Sequence changes in a minibinder against a mycobacterial integrase domain protein

The target is an integrase SAM-like N-terminal domain-containing protein from Mycobacteriaceae, possibly just one domain of it. Its site combines a largely hydrophobic helical surface with neighboring loops and charged side chains.

Target sequence: MRDADRGRVVKPSTRTVAQFLTEWLAAVEPALDATTWRSWSDYARTYVIPHIGAERLQRLDEPQLLKLYAKLLTEGRVKRDNDSVMYAHWSERNAVGVPPTPRQLSEACGTTIHAARTAVRRYRVGIAPKPVSPGLAPKTVRNVHAFLHRALVDAVAWKYLTDNRRAM

Starting binder: SMSFVLRAAELASEIIPEFFDEHYGSDDGGDGDHDDDFDDDDGPLSPEEIELQRKFLAMFQERLARQ

Folding the sequences together gives this model.
């Protein structure tokens, strides 16, 4: 284990959540399936670090985690809603009598031709896209929590969070 | 105030999983065997998921208010 090497540049009391997660993901990579590691890396990069990455690891507490999860449930979605983008373009052109072909829709919106074909079929018969929630599904937030739980358990084992004996 | 280590251990072991385990079961055998990709649940939510989202938010807010 190389905890001492990883902590030499940054004092334990100033290590951020982003610094810890980056170091942790590199350390556990050899022991994880590639798919799992990629998912956890994506959770860190997309859902955790943007919100609490600048916080000091040793100051992380339950209110901060609950606020993170609530935010992910209400506004955590980062992926563009391609169906709504295509529908807006299609509707604008349809209103002036020149609805786009699937190729035109694909090119205007930056979506695949397959997605555009499927979308035009629905729009032509009056099926508008369903609104996509601005928040993440509860299962996704649970998976983000499972990832954080595992990382924090290791943070305790690595003594990033157990340095409580240095001050008495 | 309580050491950060104890607080982190409490978060890791009890409080957050309790909320999720009530509604998704208790299978925490995730030994890296995930089918999920980065965006697998990012589409429209079912009515059941929307209701569960509201329940989670209410539980989180109640917990925050007690602190």
């Amino acid at each position: 284990m190389r905890d001492a090497d990883r902590g030499r540049v940054v004092k334990p009391s100033t290590r951020t959540v982003a610094q810890f997660l980056t170091e942790w993901l590199a350390a556990v990579e050899p022991a994880l399936d590639a798919t799992t590691w990629r998912s956890w890396s994506d959770y860190a990069r997309t859902y955790v670090i943007p919100h609490i990455g600048a916080e000091r690891l040793q100051r992380l507490d339950e209110p901060q985690l609950l606020k993170l999860y609530a935010k992910l449930l209400t506004e955590g979605r980062v992926k563009r809603d391609n169906d709504s983008v295509m529908y807006a373009h299609w509707s604008e052109r349809n209103a002036v009598g020149v609805p786009p072909t699937p190729r035109q829709l694909s090119e205007a919106c930056g979506t695949t031709i397959h997605a555009a074909r499927t979308a035009v079929r629905r729009y032509r018969v009056g099926i508008a896209p369903k609104p996509v929630s601005p928040g993440l599904a509860p299962k996704t937030v649970r998976n983000v929590h499972a990832f954080l739980h595992r990382a924090l358990v290791d943070a305790v084992a690595w003594k990033y969070l157990t340095d409580n004996r240095r001050a008495m | 105030s309580m050491s950060f280590v104890l607080r982190a251990a409490e978060l890791a072991s009890e409080i957050i999983p309790e909320f999720f385990d009530e509604h998704y079961g208790s299978d925490d055998g995730g030994d890296g065997d995930h089918d999920d990709d980065f965006d697998d649940d990012d589409g429209p939510l079912s009515p059941e998921e929307i209701e569960l989202q509201r329940k989670f938010l209410a539980m989180f807010q109640e917990r925050l208010a007690r602190q």

The 67-residue binder has two helices joined by a long acidic loop. Its first helix lies near target Glu62, Arg142 and His145, and its second along target Leu66, Ala70 and Leu73. All structures and binding effects here are model predictions, and experiments might show otherwise.

Each design changes binder residues in the reference, the best sequence so far, and is compared with it.

1. Val5→Pro + Asp37→Phe. Val5, in the first helix, touches target Val156 and Leu161, while Asp37, in the loop, has no lasting partner. The pair is predicted to be helpful, and this design becomes the reference. The binder repositions, with Pro5 against target Gln58, Leu60, Leu152 and Leu161, and Phe37 against target Tyr43. Proline suits the start of a helix and phenylalanine offers an aromatic contact, so either could explain the gain.

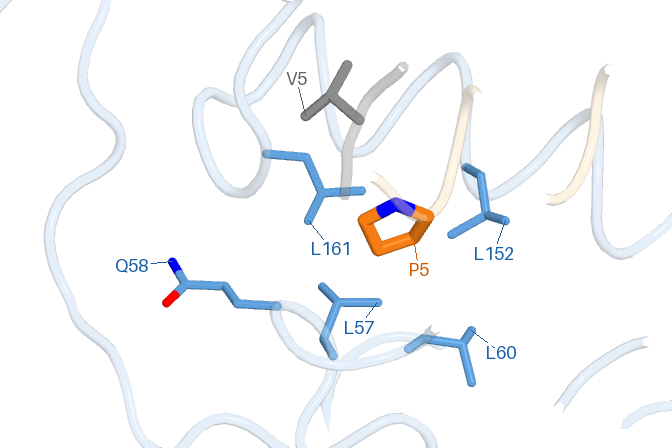
Val5→Pro near target Gln58, Leu60, Leu152 and Leu161, with the old side chain gray, the new one orange and target residues blue. Only one of the repeated predictions is pictured each time, with dashes for its possible hydrogen bonds; a bond that most other predictions lack is treated as absent in the text.

2. Leu52→Phe. Leu52, in the second helix, rests against target Pro138. The change is predicted to be harmful and is dropped. Phenylalanine keeps that contact, but binder Leu57 loses target Leu73, suggesting that the larger ring disturbs the helix's fit.

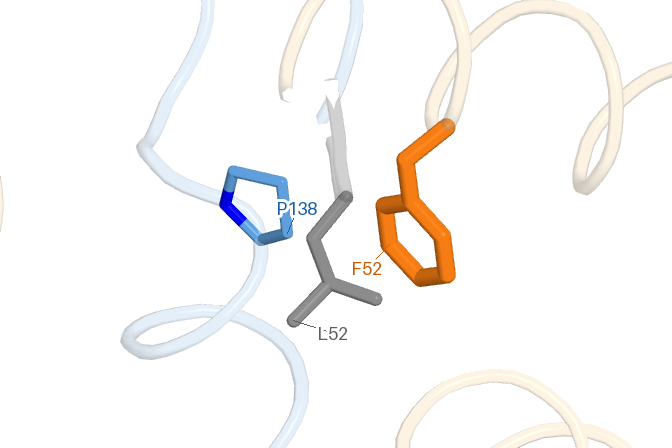
Leu52→Phe beside target Pro138.

3. Asp35→Leu. The backbone of this loop residue hydrogen-bonds to target Ser39. Replacement is predicted to be harmless, with no real gain, so the reference stands. Leucine finds no stable partner, which suggests the bond is dispensable.

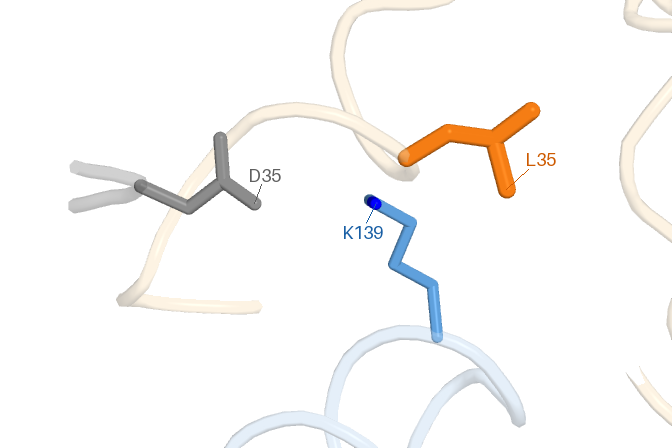
Asp35→Leu, shown with target Lys139.

4. Asp41→Pro + Arg63→Gln. Loop residue Asp41 hydrogen-bonds with target Arg77 and Ala137; Arg63, in the second helix, touches target Leu66 and forms a salt bridge with target Glu62. Together the changes are predicted to be harmless, but are not kept. Pro41 retains the backbone bond to Arg77, and Gln63 touches only Leu66. A new salt bridge from binder Asp40 to Arg77 may offset the losses.

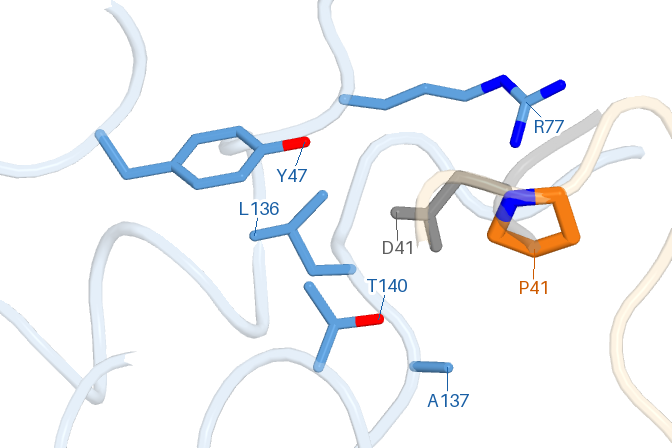
Asp41→Pro near target Arg77, Leu136, Ala137 and Thr140.

5. Ala8→Lys. Ala8, in the first helix, sits against target Asp61 and Glu62. Lysine is predicted to be harmless, leaving the reference in place. Despite the nearby acids, it makes no lasting contact; the binder moves and trades some contacts for others, perhaps evenly.

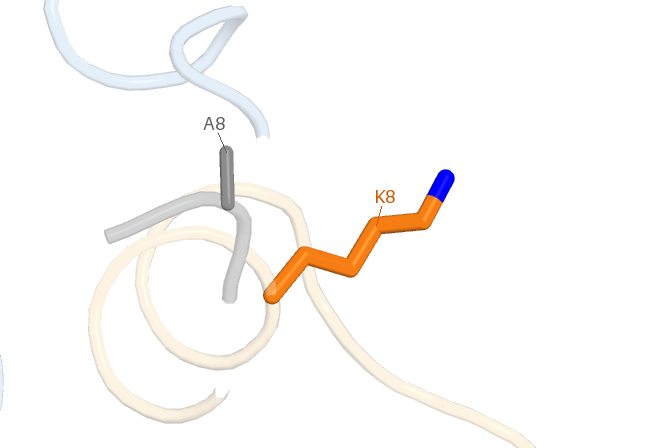
Ala8→Lys, with no target residue close enough to draw.

6. Leu6→Gln + Arg63→His. Leu6, in the first helix, nestles among target Leu152, Val153 and Val156, while Arg63 pairs with target Glu62. The combination is predicted to be harmful and is discarded. In the repositioned binder, Gln6 only grazes Val156, and His63 replaces the salt bridge with a hydrogen bond. Lost hydrophobic packing is a plausible cause, though the changes are not separated.

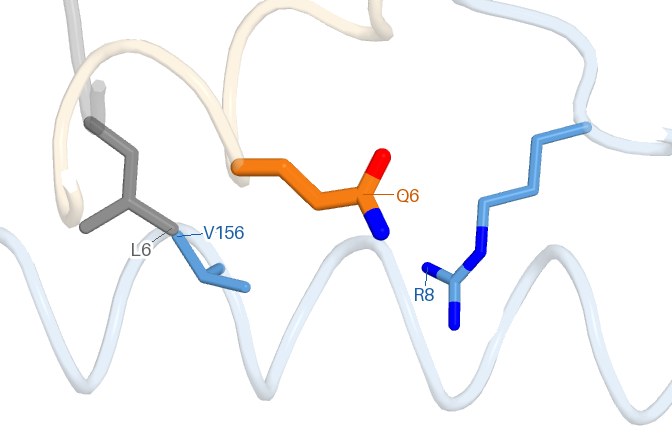
Leu6→Gln with target Arg8 and Val156.

7. Gln53→Ile. Gln53, in the second helix, touches target Leu73 and hydrogen-bonds to its backbone. Isoleucine is predicted to be harmful and is not kept. It contacts target Leu73 and Pro138, but the binder shifts and its Ser13 loses a bond to target His145. Nonpolar contact apparently cannot replace the amide's hydrogen bond.

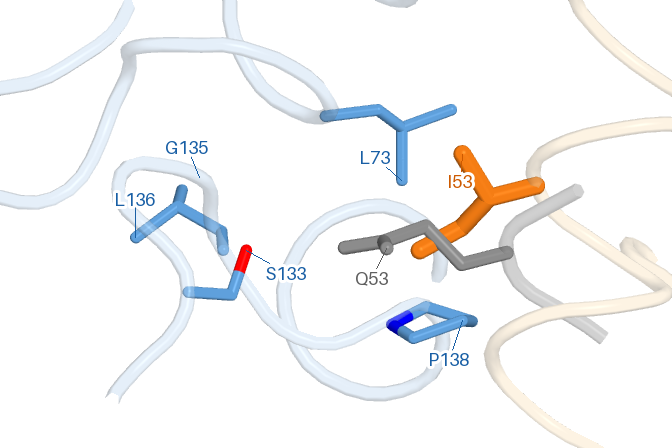
Gln53→Ile among target Leu73, Ser133, Gly135, Leu136 and Pro138.

8. Ala12→Gln + Phe60→Tyr. Ala12, in the first helix, brushes target Glu62, Leu66, Tyr69 and His145; Phe60, in the second, lies against target Leu66, Tyr69, Ala70 and Leu73. This pair is predicted to be harmful, and the reference stays. The binder moves, Gln12 meets His145, and Tyr60 keeps the old ring's neighbors. Both changes add polarity to a largely hydrophobic area, and either might be responsible.

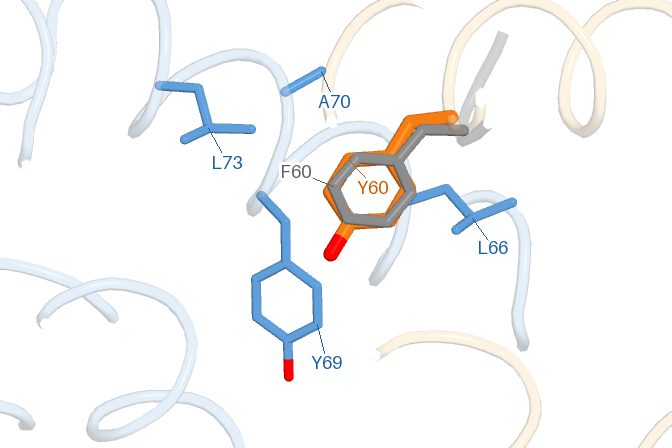
Phe60→Tyr against target Leu66, Tyr69, Ala70 and Leu73.

9. Glu49→Arg + Phe60→Tyr. Glu49, early in the second helix, touches target Pro138, and Phe60 covers the patch around target Leu66 and Leu73. The design is predicted to be strongly harmful and is dropped. The binder cannot be placed reliably, so contacts offer no explanation. Reversing a charge near the target's basic residues may compound any cost of tyrosine.

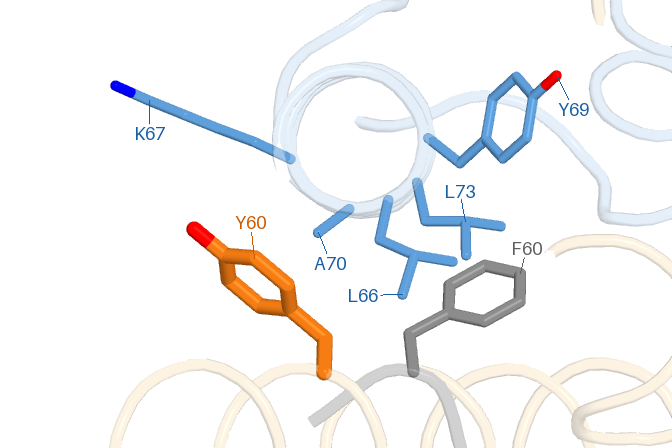
Phe60→Tyr with target Leu66, Lys67, Tyr69, Ala70 and Leu73.

10. Gln53→Leu. The reference glutamine bonds to the backbone of target Leu73. Leucine is predicted to be strongly harmful and is rejected. No dependable binding arrangement emerges. Like isoleucine, leucine lacks the amide, although that does not explain why it fares worse.

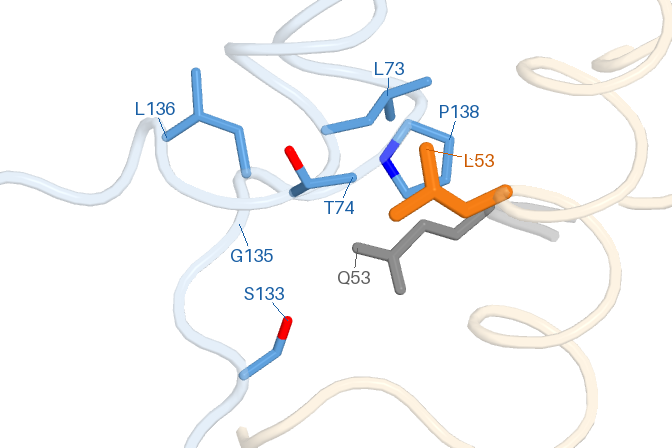
Gln53→Leu near target Leu73, Ser133, Gly135 and Leu136.

11. Leu6→Glu + Phe20→Leu. In the first helix, Leu6 contacts target Leu152, Val153 and Val156, and Phe20 lies along target Lys139 and Arg142. These changes are predicted to be harmful and are set aside. The binder shifts, Glu6 just skims Val156, and Leu20 has no stable partner. Burying a charge and removing a ring from beside basic side chains could each be costly.

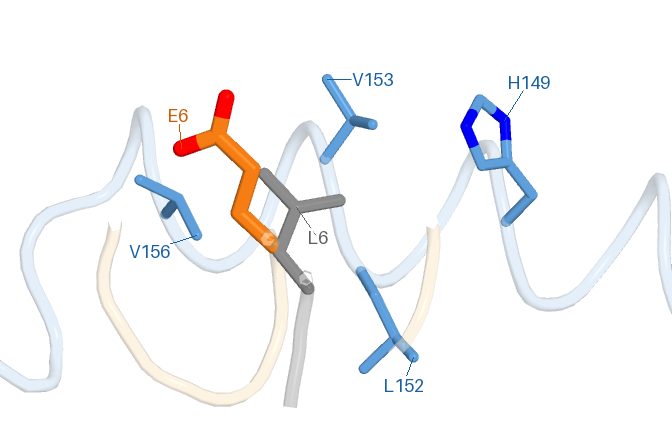
Leu6→Glu near target His149, Leu152, Val153 and Val156.

12. Ile16→Trp + Asp31→Glu. Ile16, in the first helix, touches target Tyr69, Arg142 and His145; loop residue Asp31 has no regular contact. The pair is predicted to be harmless, and the reference is unchanged. Trp16 also reaches target Val141, while Glu31 remains free. There seems to be room for a large ring, though lost loop bonds to target Arg77 and Lys79 may cancel any benefit.

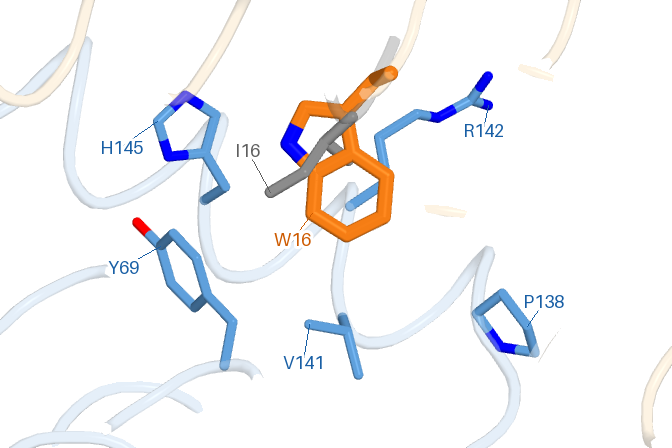
Ile16→Trp among target Tyr69, Val141, Arg142 and His145.

13. Gln53→Tyr. The change removes the amide that bonds to the backbone of target Leu73. It is predicted to be strongly harmful and is dropped. The binder's placement becomes uncertain. Tyrosine can hydrogen-bond, but its bulky, rigid ring probably cannot reproduce glutamine's geometry.

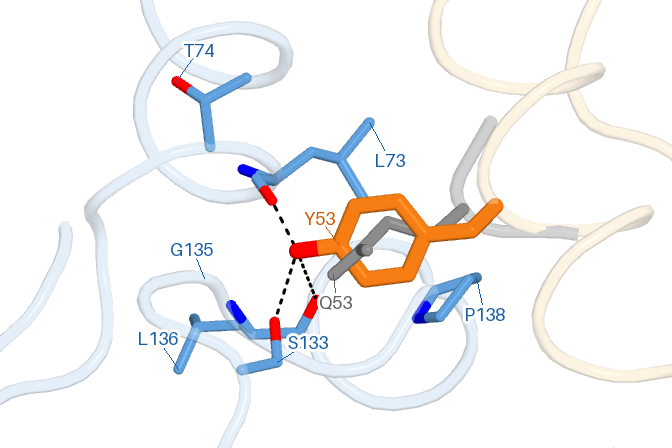
Gln53→Tyr near target Leu73, Thr74, Ser133 and Leu136.

14. Phe4→Val + Glu49→Tyr. Phe4, just before the first helix, touches target Asn164, and Glu49 touches target Pro138. The combination is predicted to be harmful and is not retained. The binder moves, leaving Val4 in faint contact with target Leu60, Thr162 and Asn164, and Tyr49 with Pro138. Looser packing at either position may account for the loss.

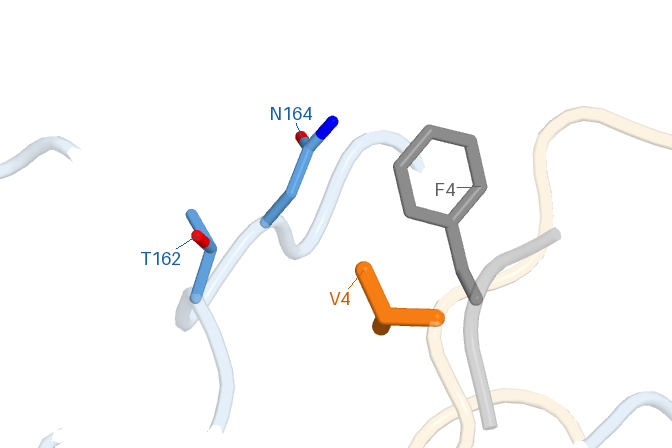
Phe4→Val beside target Thr162 and Asn164.

15. Glu49→Val. Here the glutamate beside target Pro138 is changed alone. Valine is predicted to be harmless, but does not displace the reference. It touches target Ala137, while binder Gln53 switches its bonds from target Leu73 to Ser133 and Gly135. The negative charge at position 49 thus appears unnecessary.

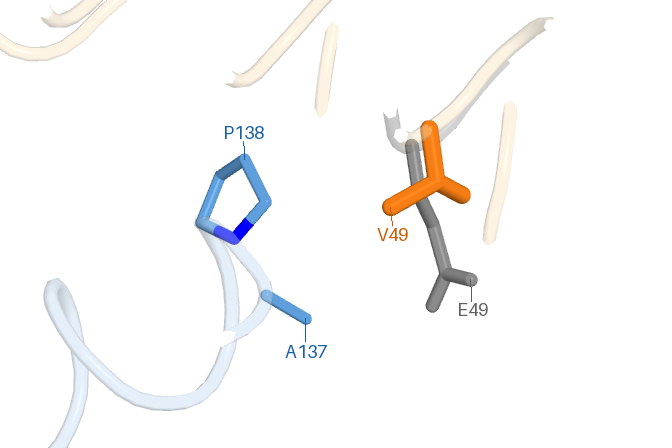
Glu49→Val beside target Ala137 and Pro138.

16. Asp36→Pro. Asp36 lies in the acidic loop without a lasting target contact. Proline is predicted to be strongly helpful, and this design becomes the reference. Pro36 has no target partner either, though binder Phe20 gains target Pro138 and binder Gln53 bonds to target Ser133, as other contacts fade. The contacts do not explain so large a gain; proline may stiffen the loop favorably.

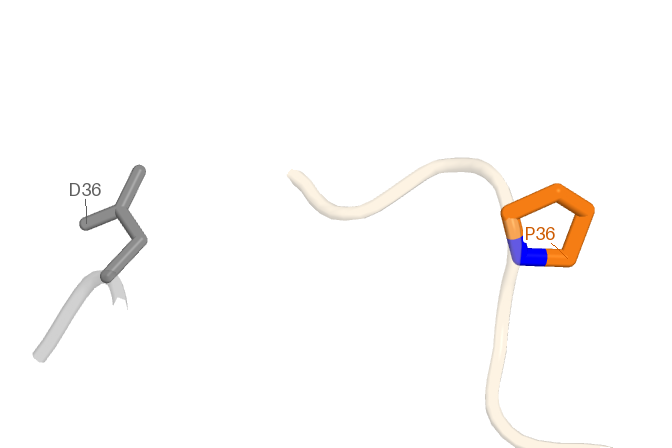
Asp36→Pro, with no target residue near enough to show.

17. Ala12→Ile. In the current reference, Ala12 touches target Leu66. The change is predicted to be helpful and is kept. Isoleucine reaches target Glu62, Leu65, Leu66, Tyr69 and His145, probably filling a mostly hydrophobic space that alanine leaves open.

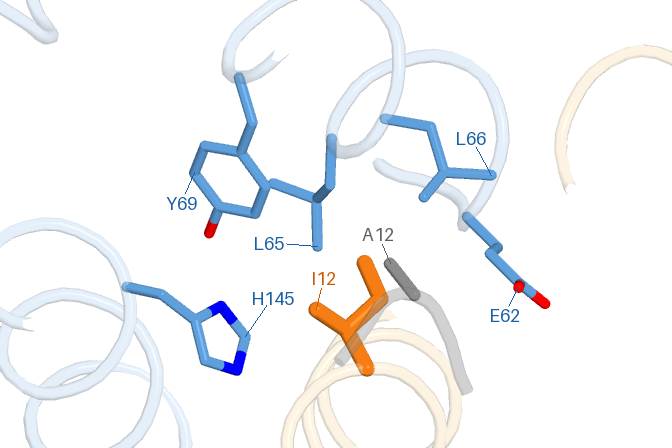
Ala12→Ile among target Glu62, Leu65, Leu66, Tyr69 and His145.

Design 17 is the best overall, carrying Val5→Pro + Ala12→Ile + Asp36→Pro + Asp37→Phe. It is predicted to be a large improvement on the start, with a confidently modelled interface.

Final binder: SMSFPLRAAELISEIIPEFFDEHYGSDDGGDGDHDPFFDDDDGPLSPEEIELQRKFLAMFQERLARQ

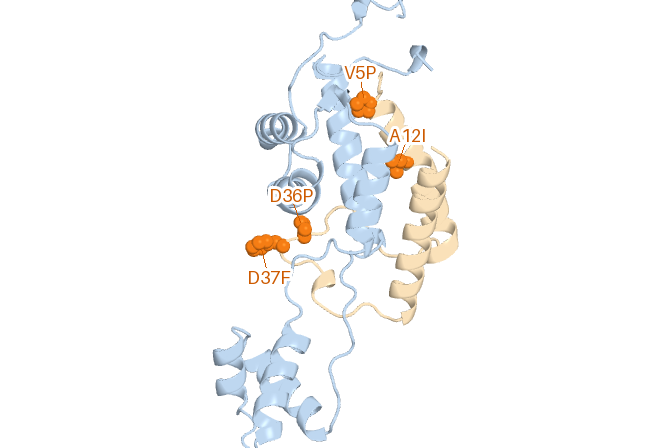
The final complex, with the target pale blue, the binder pale orange and side chains that differ from the start as orange spheres.

For this target, the predictions favor hydrophobic faces on both binder helices. In the first, Leu6 meets target Leu152, Val153 and Val156, Ile12 fills the space by target Leu65 and Tyr69, and Phe20 lies along target Lys139 and Arg142. In the second, Phe56, Leu57, Phe60 and Leu64 cover the surface from target Pro63 to Thr74. Binder position 53 favors glutamine, whose amide finally bonds to target Ser133, Gly135 and Leu136. Proline is favored at binder position 36, as are Pro5 and Phe37 taken together.

The predictions argue against isoleucine, leucine or tyrosine at binder position 53, and against phenylalanine at 52. They also discourage polar replacements at 6, 12 and 60, smaller side chains at 4 and 20, and arginine or tyrosine at 49, although that evidence comes only from paired changes.